# Fitting an antibody Fv to ThiS, substitution by substitution

Our starting design was an antibody Fv that sat with loops from both chains against a largely loop-built surface of ThiS, a thiamine biosynthesis protein from Gammaproteobacteria.

The target: MKLIINSQEFETPTAQLAATLQAFGATPPFAVAVNGDFVAQQDYESTELNPGDCIDIVSPIYGG

The starting design: VH: QVQLVQSGAEVKKPGSSVKVSCKASGYTFKNDFIEWVRQAPGQGLEWMGIILPKYNVADYNQRFKGRVTITADESTSTAYMELSSLRSEDTAVYYCARYARYDGELEILWGQGTLVTVSS VL: DIVMTQTPLSLSVTPGQPASISCRSSQSLLWAKGKNMLHWYLQKPGQSPQLLIYEASNRASGVPDRFSGSGSGTDFTLKISRVEAEDVGVYYCMQNLLIPYTFGQGTKLEIK

All structures and effects here came from a prediction model, not from measurement, and real binding may differ. H: and L: mark the binder's heavy and light chains, each numbered sequentially, and residues without a prefix belong to the target.

At the centre, H:Phe33 rested on Pro29, Phe30 and Pro60. Beside it, the second heavy-chain loop, CDR-H2, covered Phe38 and Val58, while H:Tyr102 in CDR-H3 reached Tyr62 and Gly63 in the target's tail. From the light chain, L:Trp31 lay against Leu21, Gln22, Pro28 and Phe30 and hydrogen-bonded to the backbone of Ala26. This design was our first lead, and each candidate was judged against the current lead.

## H:Phe33→Tyr / L:Ile99→His

The first candidate combined H:Phe33→Tyr with L:Ile99→His, and by the model it was far less likely to bind. H:Phe33 had occupied a nonpolar patch, and L:Ile99 in CDR-L3 had leaned on Gln41. Both substitutions added polarity, which can be costly to bury. However, the model could not place this candidate reliably, so we cannot describe new contacts or blame either change. The starting design stayed.

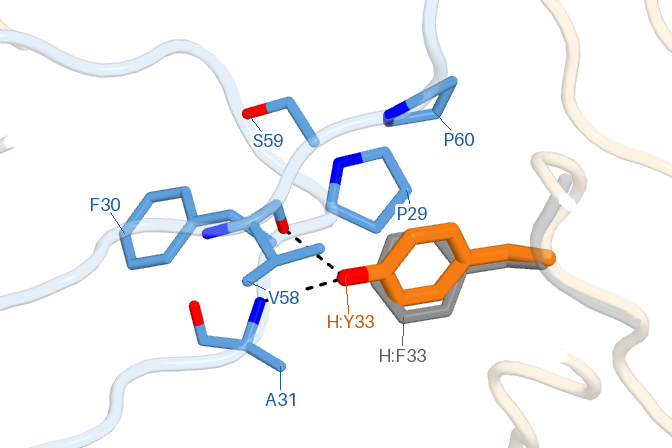
H:Phe33→Tyr, with the old side chain in gray, the new one in orange, and target residues including Pro29, Phe30 and Pro60 in blue. Throughout, dashed lines are the polar contacts of just the one model drawn; the text follows the consensus of the predictions, so the two can differ.

## H:Arg98→Gly

With H:Arg98→Gly, predicted affinity was essentially unchanged. The arginine, at the base of CDR-H3, had only grazed Gly63 and Gly64. Glycine made no lasting contact, and H:Tyr102 slipped off Tyr62. Apparently those contacts contributed little in this design, and the substitution was not kept.

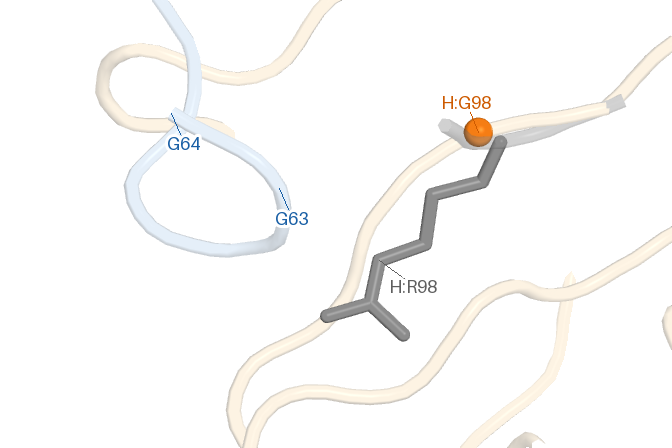
H:Arg98→Gly beside the target's Gly63 and Gly64.

## H:Pro53→Ala

Next came H:Pro53→Ala in CDR-H2, and predicted affinity rose sharply. Neither residue had a stable contact with ThiS, so the interest lay with the neighbours. H:Phe33 gained Val58 and Ser59, and H:Asn31 settled on Val58 as H:Tyr55 left it. Proline restricts the backbone, and removing it may have let the adjacent loops seat more closely. This candidate became the current lead.

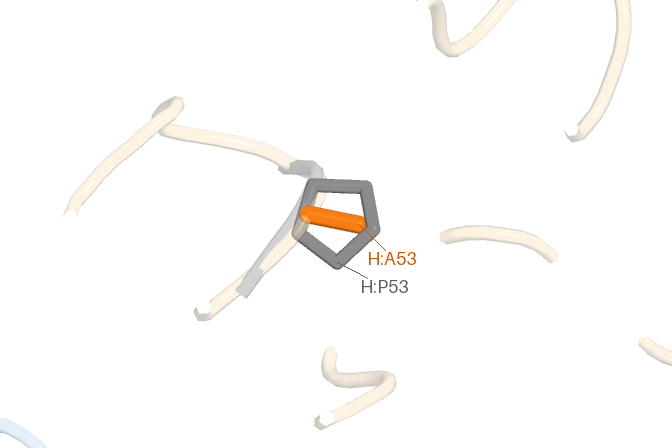
H:Pro53→Ala, with no target residue near enough to be shown.

## H:Tyr102→Phe / L:Asn96→Ser

The pair H:Tyr102→Phe / L:Asn96→Ser gave a much poorer predicted binder. Without its hydroxyl, the ring at H:102 still lay on Tyr62. L:Asn96 had brushed Pro28 and Pro29, and the shorter serine brushed only Pro28. Farther away, H:Phe33 lost Val58 and Ser59, and H:Leu52 lost Ala31. That loosening of the centre may explain the result, though we cannot assign it to one substitution. Both were discarded.

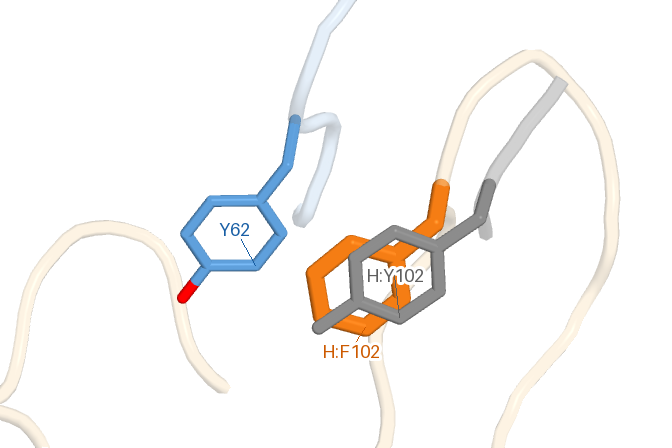
H:Tyr102→Phe next to the target's Tyr62.

## H:Phe33→Trp

A candidate carrying H:Phe33→Trp was predicted to bind far more weakly. Phenylalanine had bridged two stretches of the target, Pro29 to Ala31 and Val58 to Pro60. Tryptophan held the first stretch and Pro60 but gave up Val58 and Ser59, while H:Leu52 came away from Ala31 and Phe38. The larger ring probably wedged apart surfaces that had fitted closely. Phenylalanine remained.

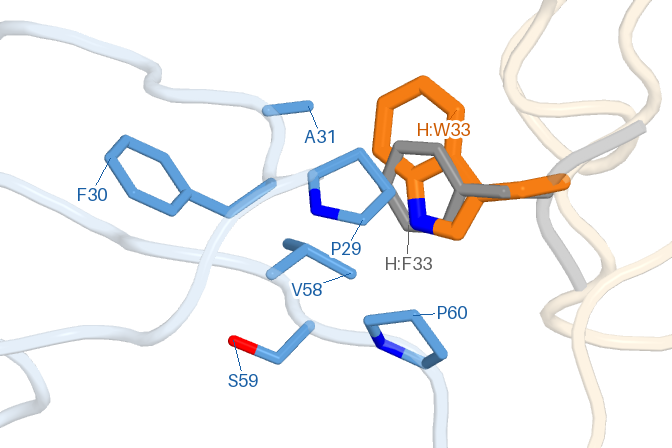
H:Phe33→Trp among the target's Pro29, Phe30, Ala31, Val58, Ser59 and Pro60.

## H:Asp32→Met / H:Val57→Phe

For H:Asp32→Met / H:Val57→Phe, the predicted effect was positive. Valine had reached only Phe38, whereas phenylalanine spread over Ala31, Phe38, Val39 and Ala40. Methionine gave up the aspartate's hydrogen bond to Tyr62 and found no steady partner.

Around them, H:Asp59 shifted its packing from Gln41 to Ala40, H:Arg101 met Thr27, and L:Leu97 gained a backbone hydrogen bond to Gln41, although H:Phe33 lost Pro29. Fuller coverage of a hydrophobic patch is an appealing explanation, but neither substitution was tested alone. Both entered the current lead.

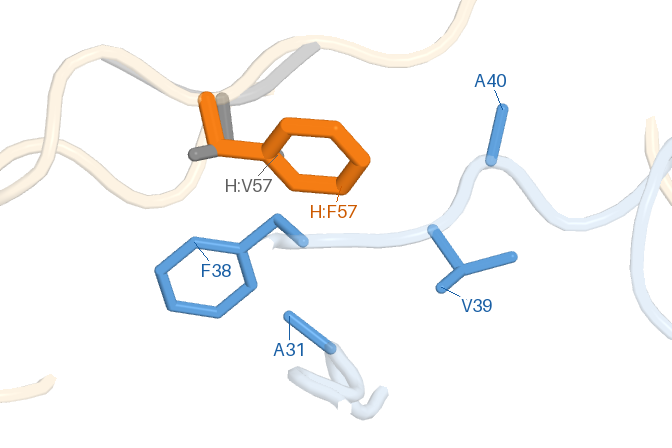
H:Val57→Phe with the target's Ala31, Phe38, Val39 and Ala40.

## H:Tyr55→Arg

Predicted affinity fell with H:Tyr55→Arg. Arginine still lay against Phe38, as tyrosine had, but H:Phe57 lost Ala31 and L:Leu97 lost its bond to Gln41. H:Asp59 moved from Ala40 to pack and hydrogen-bond with Gln41. A flexible, charged side chain was probably a poorer partner for Phe38 than an aromatic ring, and the lead kept its tyrosine.

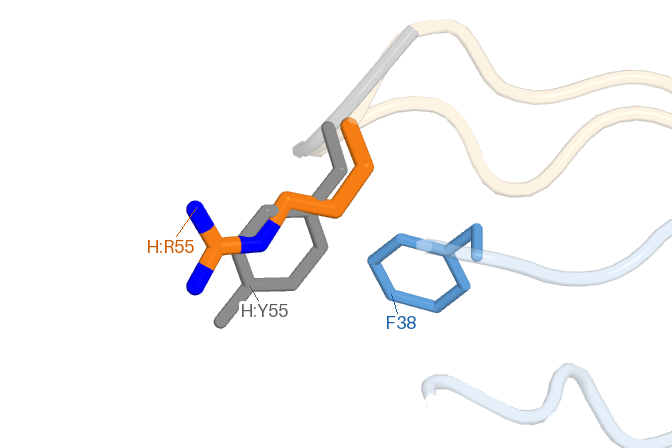
H:Tyr55→Arg beside the target's Phe38.

## H:Arg101→Tyr / L:Trp31→Lys

The model rated H:Arg101→Tyr / L:Trp31→Lys much less likely to bind. H:Arg101 had touched Thr27 and paired its backbone with those of Pro60 and Tyr62. L:Trp31 had covered the patch around Leu21, Pro28 and Phe30. Putting a charge in place of that broad ring plausibly removed an anchor, but no dependable structure emerged and the two effects could not be separated. Neither was carried forward.

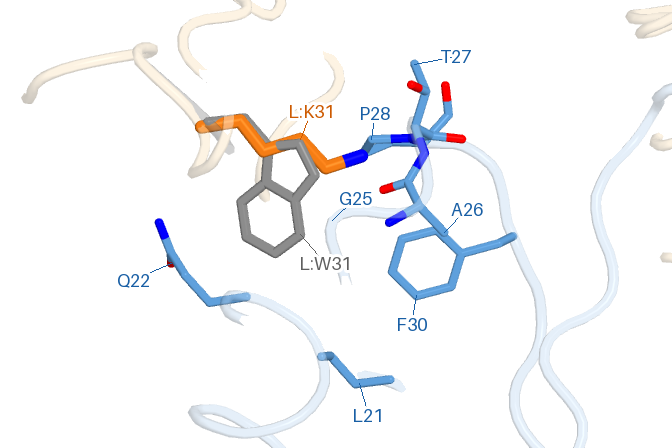
L:Trp31→Lys laid onto the earlier design's pose, near target residues including Leu21, Gln22, Pro28 and Phe30.

## H:Ala100→Gly

Removing a methyl group, through H:Ala100→Gly, had a negative predicted effect. Alanine had pressed against Tyr62, while glycine only skimmed Pro60 and Tyr62. The cost may have come from that lost packing, or from the extra freedom glycine gives a loop such as CDR-H3. Alanine stayed.

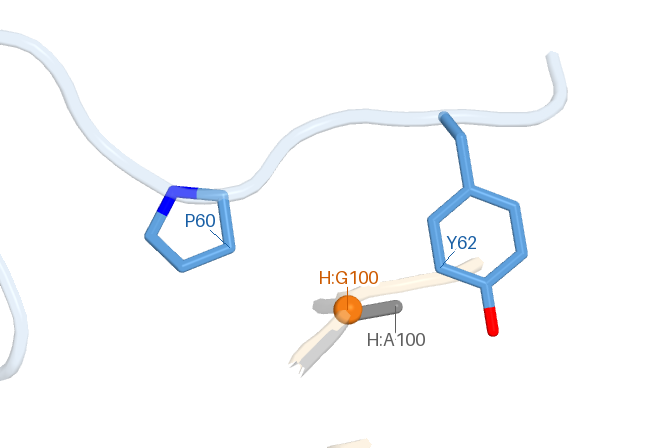
H:Ala100→Gly with the target's Pro60 and Tyr62.

## L:Trp31→Tyr

With L:Trp31→Tyr, predicted affinity fell steeply. Tyrosine preserved the hydrogen bond to the Ala26 backbone and lay against Gln22, Ala26 and Pro28, but it no longer reached Leu21 or Phe30. H:Phe57 also lost Ala31. Notice that an aromatic ring and a hydrogen bond were not enough here, which suggests that tryptophan's reach to those hydrophobic residues mattered. The current lead stood.

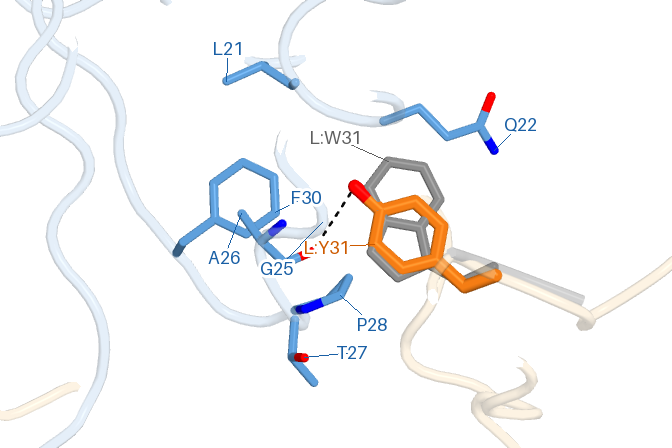
L:Trp31→Tyr among target residues including Leu21, Gln22, Ala26, Pro28 and Phe30.

## H:Phe57→Tyr

H:Phe57→Tyr produced a poorer predicted binder. The ring still met Ala31 and Phe38, but packing against Val39 and Ala40 gave way to hydrogen bonds with their backbone. Meanwhile, H:Asp59 lost its bond to the Gln41 backbone. A hydroxyl must shed water to enter an interface, and the new bonds may not have repaid that cost and the lost contacts. Phenylalanine was retained.

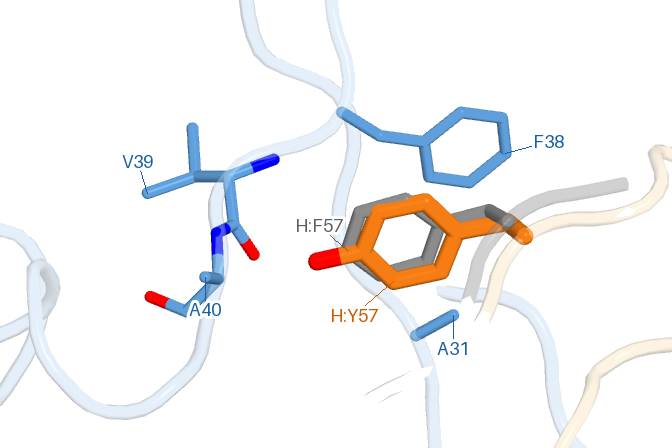
H:Phe57→Tyr with the target's Ala31, Phe38, Val39 and Ala40.

## H:Tyr55→Met

The H:Tyr55→Met candidate was predicted to bind more weakly, and it was set aside. Methionine maintained the contact with Phe38, yet H:Phe57 lost Ala31, just as it had with arginine. Since methionine is neutral, charge alone could not account for both results. More likely, the flat tyrosine ring suited Phe38 and helped position H:Phe57.

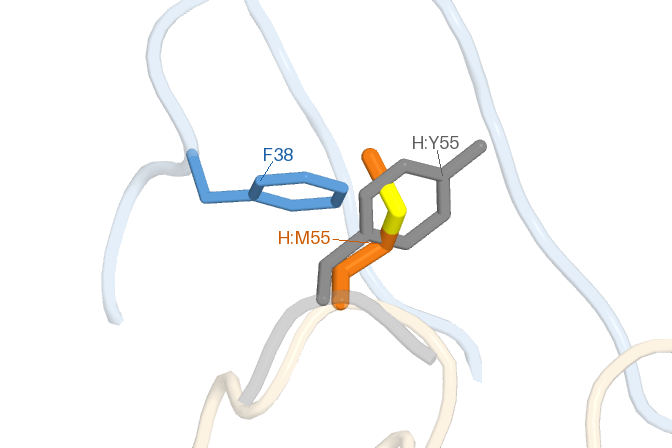
H:Tyr55→Met beside the target's Phe38.

## H:Asn31→Phe / H:Ala100→Val

Together, H:Asn31→Phe and H:Ala100→Val lowered predicted affinity. Phenylalanine kept Val58 and added Ile61, but sacrificed the asparagine's hydrogen bond to the Ser59 backbone. Valine sat on Tyr62 as alanine had. The missing bond is one possible cause and crowding by the branched valine another, and this pair could not distinguish them. The lead was unchanged.

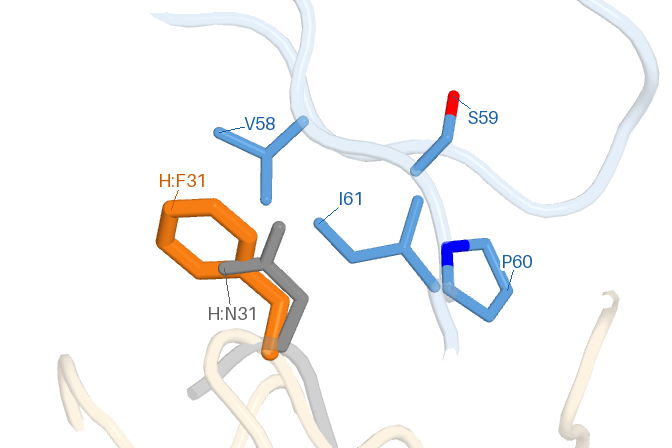
H:Asn31→Phe along the target's Val58, Ser59, Pro60 and Ile61.

## H:Lys30→Asp / H:Ile108→Val

With H:Lys30→Asp / H:Ile108→Val, the Fv was predicted to bind more tightly. The lysine had made no persistent contact, whereas H:Asp30 formed a backbone hydrogen bond to Tyr62. H:Asn31 did likewise, and both it and H:Thr28 closed against Tyr62, while H:Arg101 let go of Thr27. Neither residue at H:108 engaged the target.

Because the new bonds used the binder's backbone, the benefit may reflect CDR-H1 settling around Tyr62, and either substitution could have contributed. This candidate became the current lead.

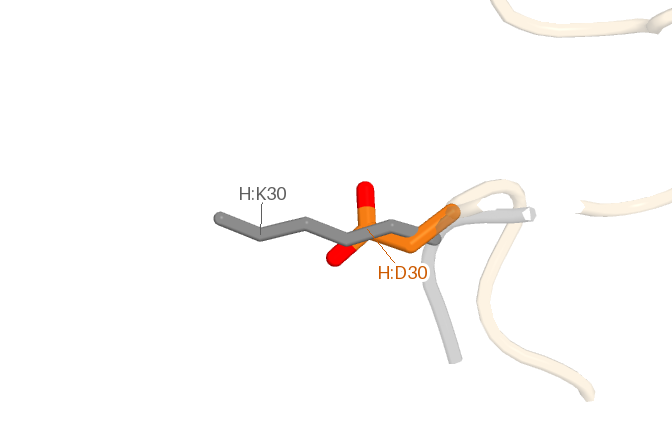
H:Lys30→Asp, with no target residue close enough to appear.

## H:Thr28→Ser / H:Arg98→Lys

The predicted effect of H:Thr28→Ser / H:Arg98→Lys was negative. Threonine had rested on Tyr62, but serine merely grazed Gly63. Lysine, like arginine, had only a glancing contact with Tyr62. H:Asp30 and H:Asn31 lost their hold on Tyr62, although H:Asn31 gained Ile61 and H:Arg101 regained Thr27. The threonine's methyl group may have supported the arrangement around Tyr62, but the lysine could also have played a part. Neither was kept.

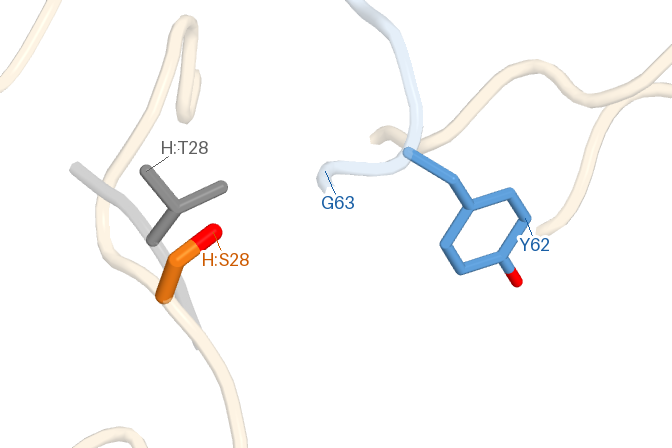
H:Thr28→Ser near the target's Tyr62 and Gly63.

## H:Phe33→Trp in the current lead

H:Phe33→Trp came up again in this newer background, and it gave a far poorer predicted binder. Tryptophan picked up Pro29 but lost Val58. H:Asn31 also left Val58, which H:Tyr55 now touched, and H:Thr28 and H:Asp30 lost their contacts with Tyr62. In both backgrounds, then, the extra bulk seemed to displace neighbouring residues. The current lead kept phenylalanine.

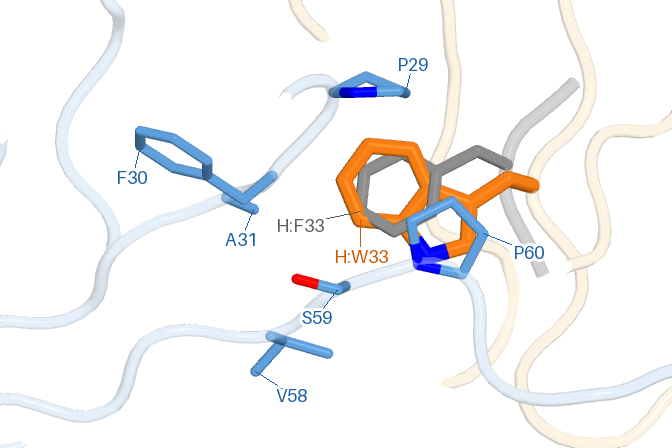
H:Phe33→Trp with the target's Pro29 to Ala31 and Val58 to Pro60.

## The resulting design

The best design overall carried H:Lys30→Asp / H:Asp32→Met / H:Pro53→Ala / H:Val57→Phe / H:Ile108→Val. It was a far better predicted binder than the start, and its interface was modelled with confidence.

Its sequences: VH: QVQLVQSGAEVKKPGSSVKVSCKASGYTFDNMFIEWVRQAPGQGLEWMGIILAKYNFADYNQRFKGRVTITADESTSTAYMELSSLRSEDTAVYYCARYARYDGELEVLWGQGTLVTVSS VL: DIVMTQTPLSLSVTPGQPASISCRSSQSLLWAKGKNMLHWYLQKPGQSPQLLIYEASNRASGVPDRFSGSGSGTDFTLKISRVEAEDVGVYYCMQNLLIPYTFGQGTKLEIK

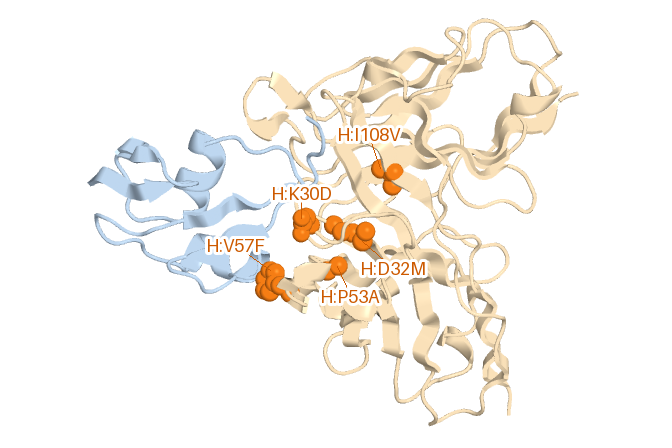
The whole final complex, with ThiS in pale blue, the binder in pale orange, and side chains that differ from the start as orange spheres.

## What ThiS wanted from a binder

So what did the predictions favor? First came aromatic residues matched in size to their patches: phenylalanine at H:33 between Phe30 and Pro60, and tryptophan at L:31 reaching Leu21 and Phe30. Around Phe38, they preferred tyrosine at H:55 and phenylalanine at H:57.

Second, they favored a close fit around Tyr62, with packing from H:Thr28, H:Asn31, H:Ala100 and H:Tyr102, and backbone hydrogen bonds from CDR-H1 and H:Arg101. Loop shape appeared to matter too, since alanine in place of proline at H:53 brought a large predicted gain without a contact of its own.

Finally, they argued against a bulkier ring at H:33, a smaller one at L:31, flexible side chains at H:55, a hydroxyl at H:57 and glycine at H:100. In the model, extra size or an extra hydrogen bond did not pay when it came at the expense of the neighbouring contacts.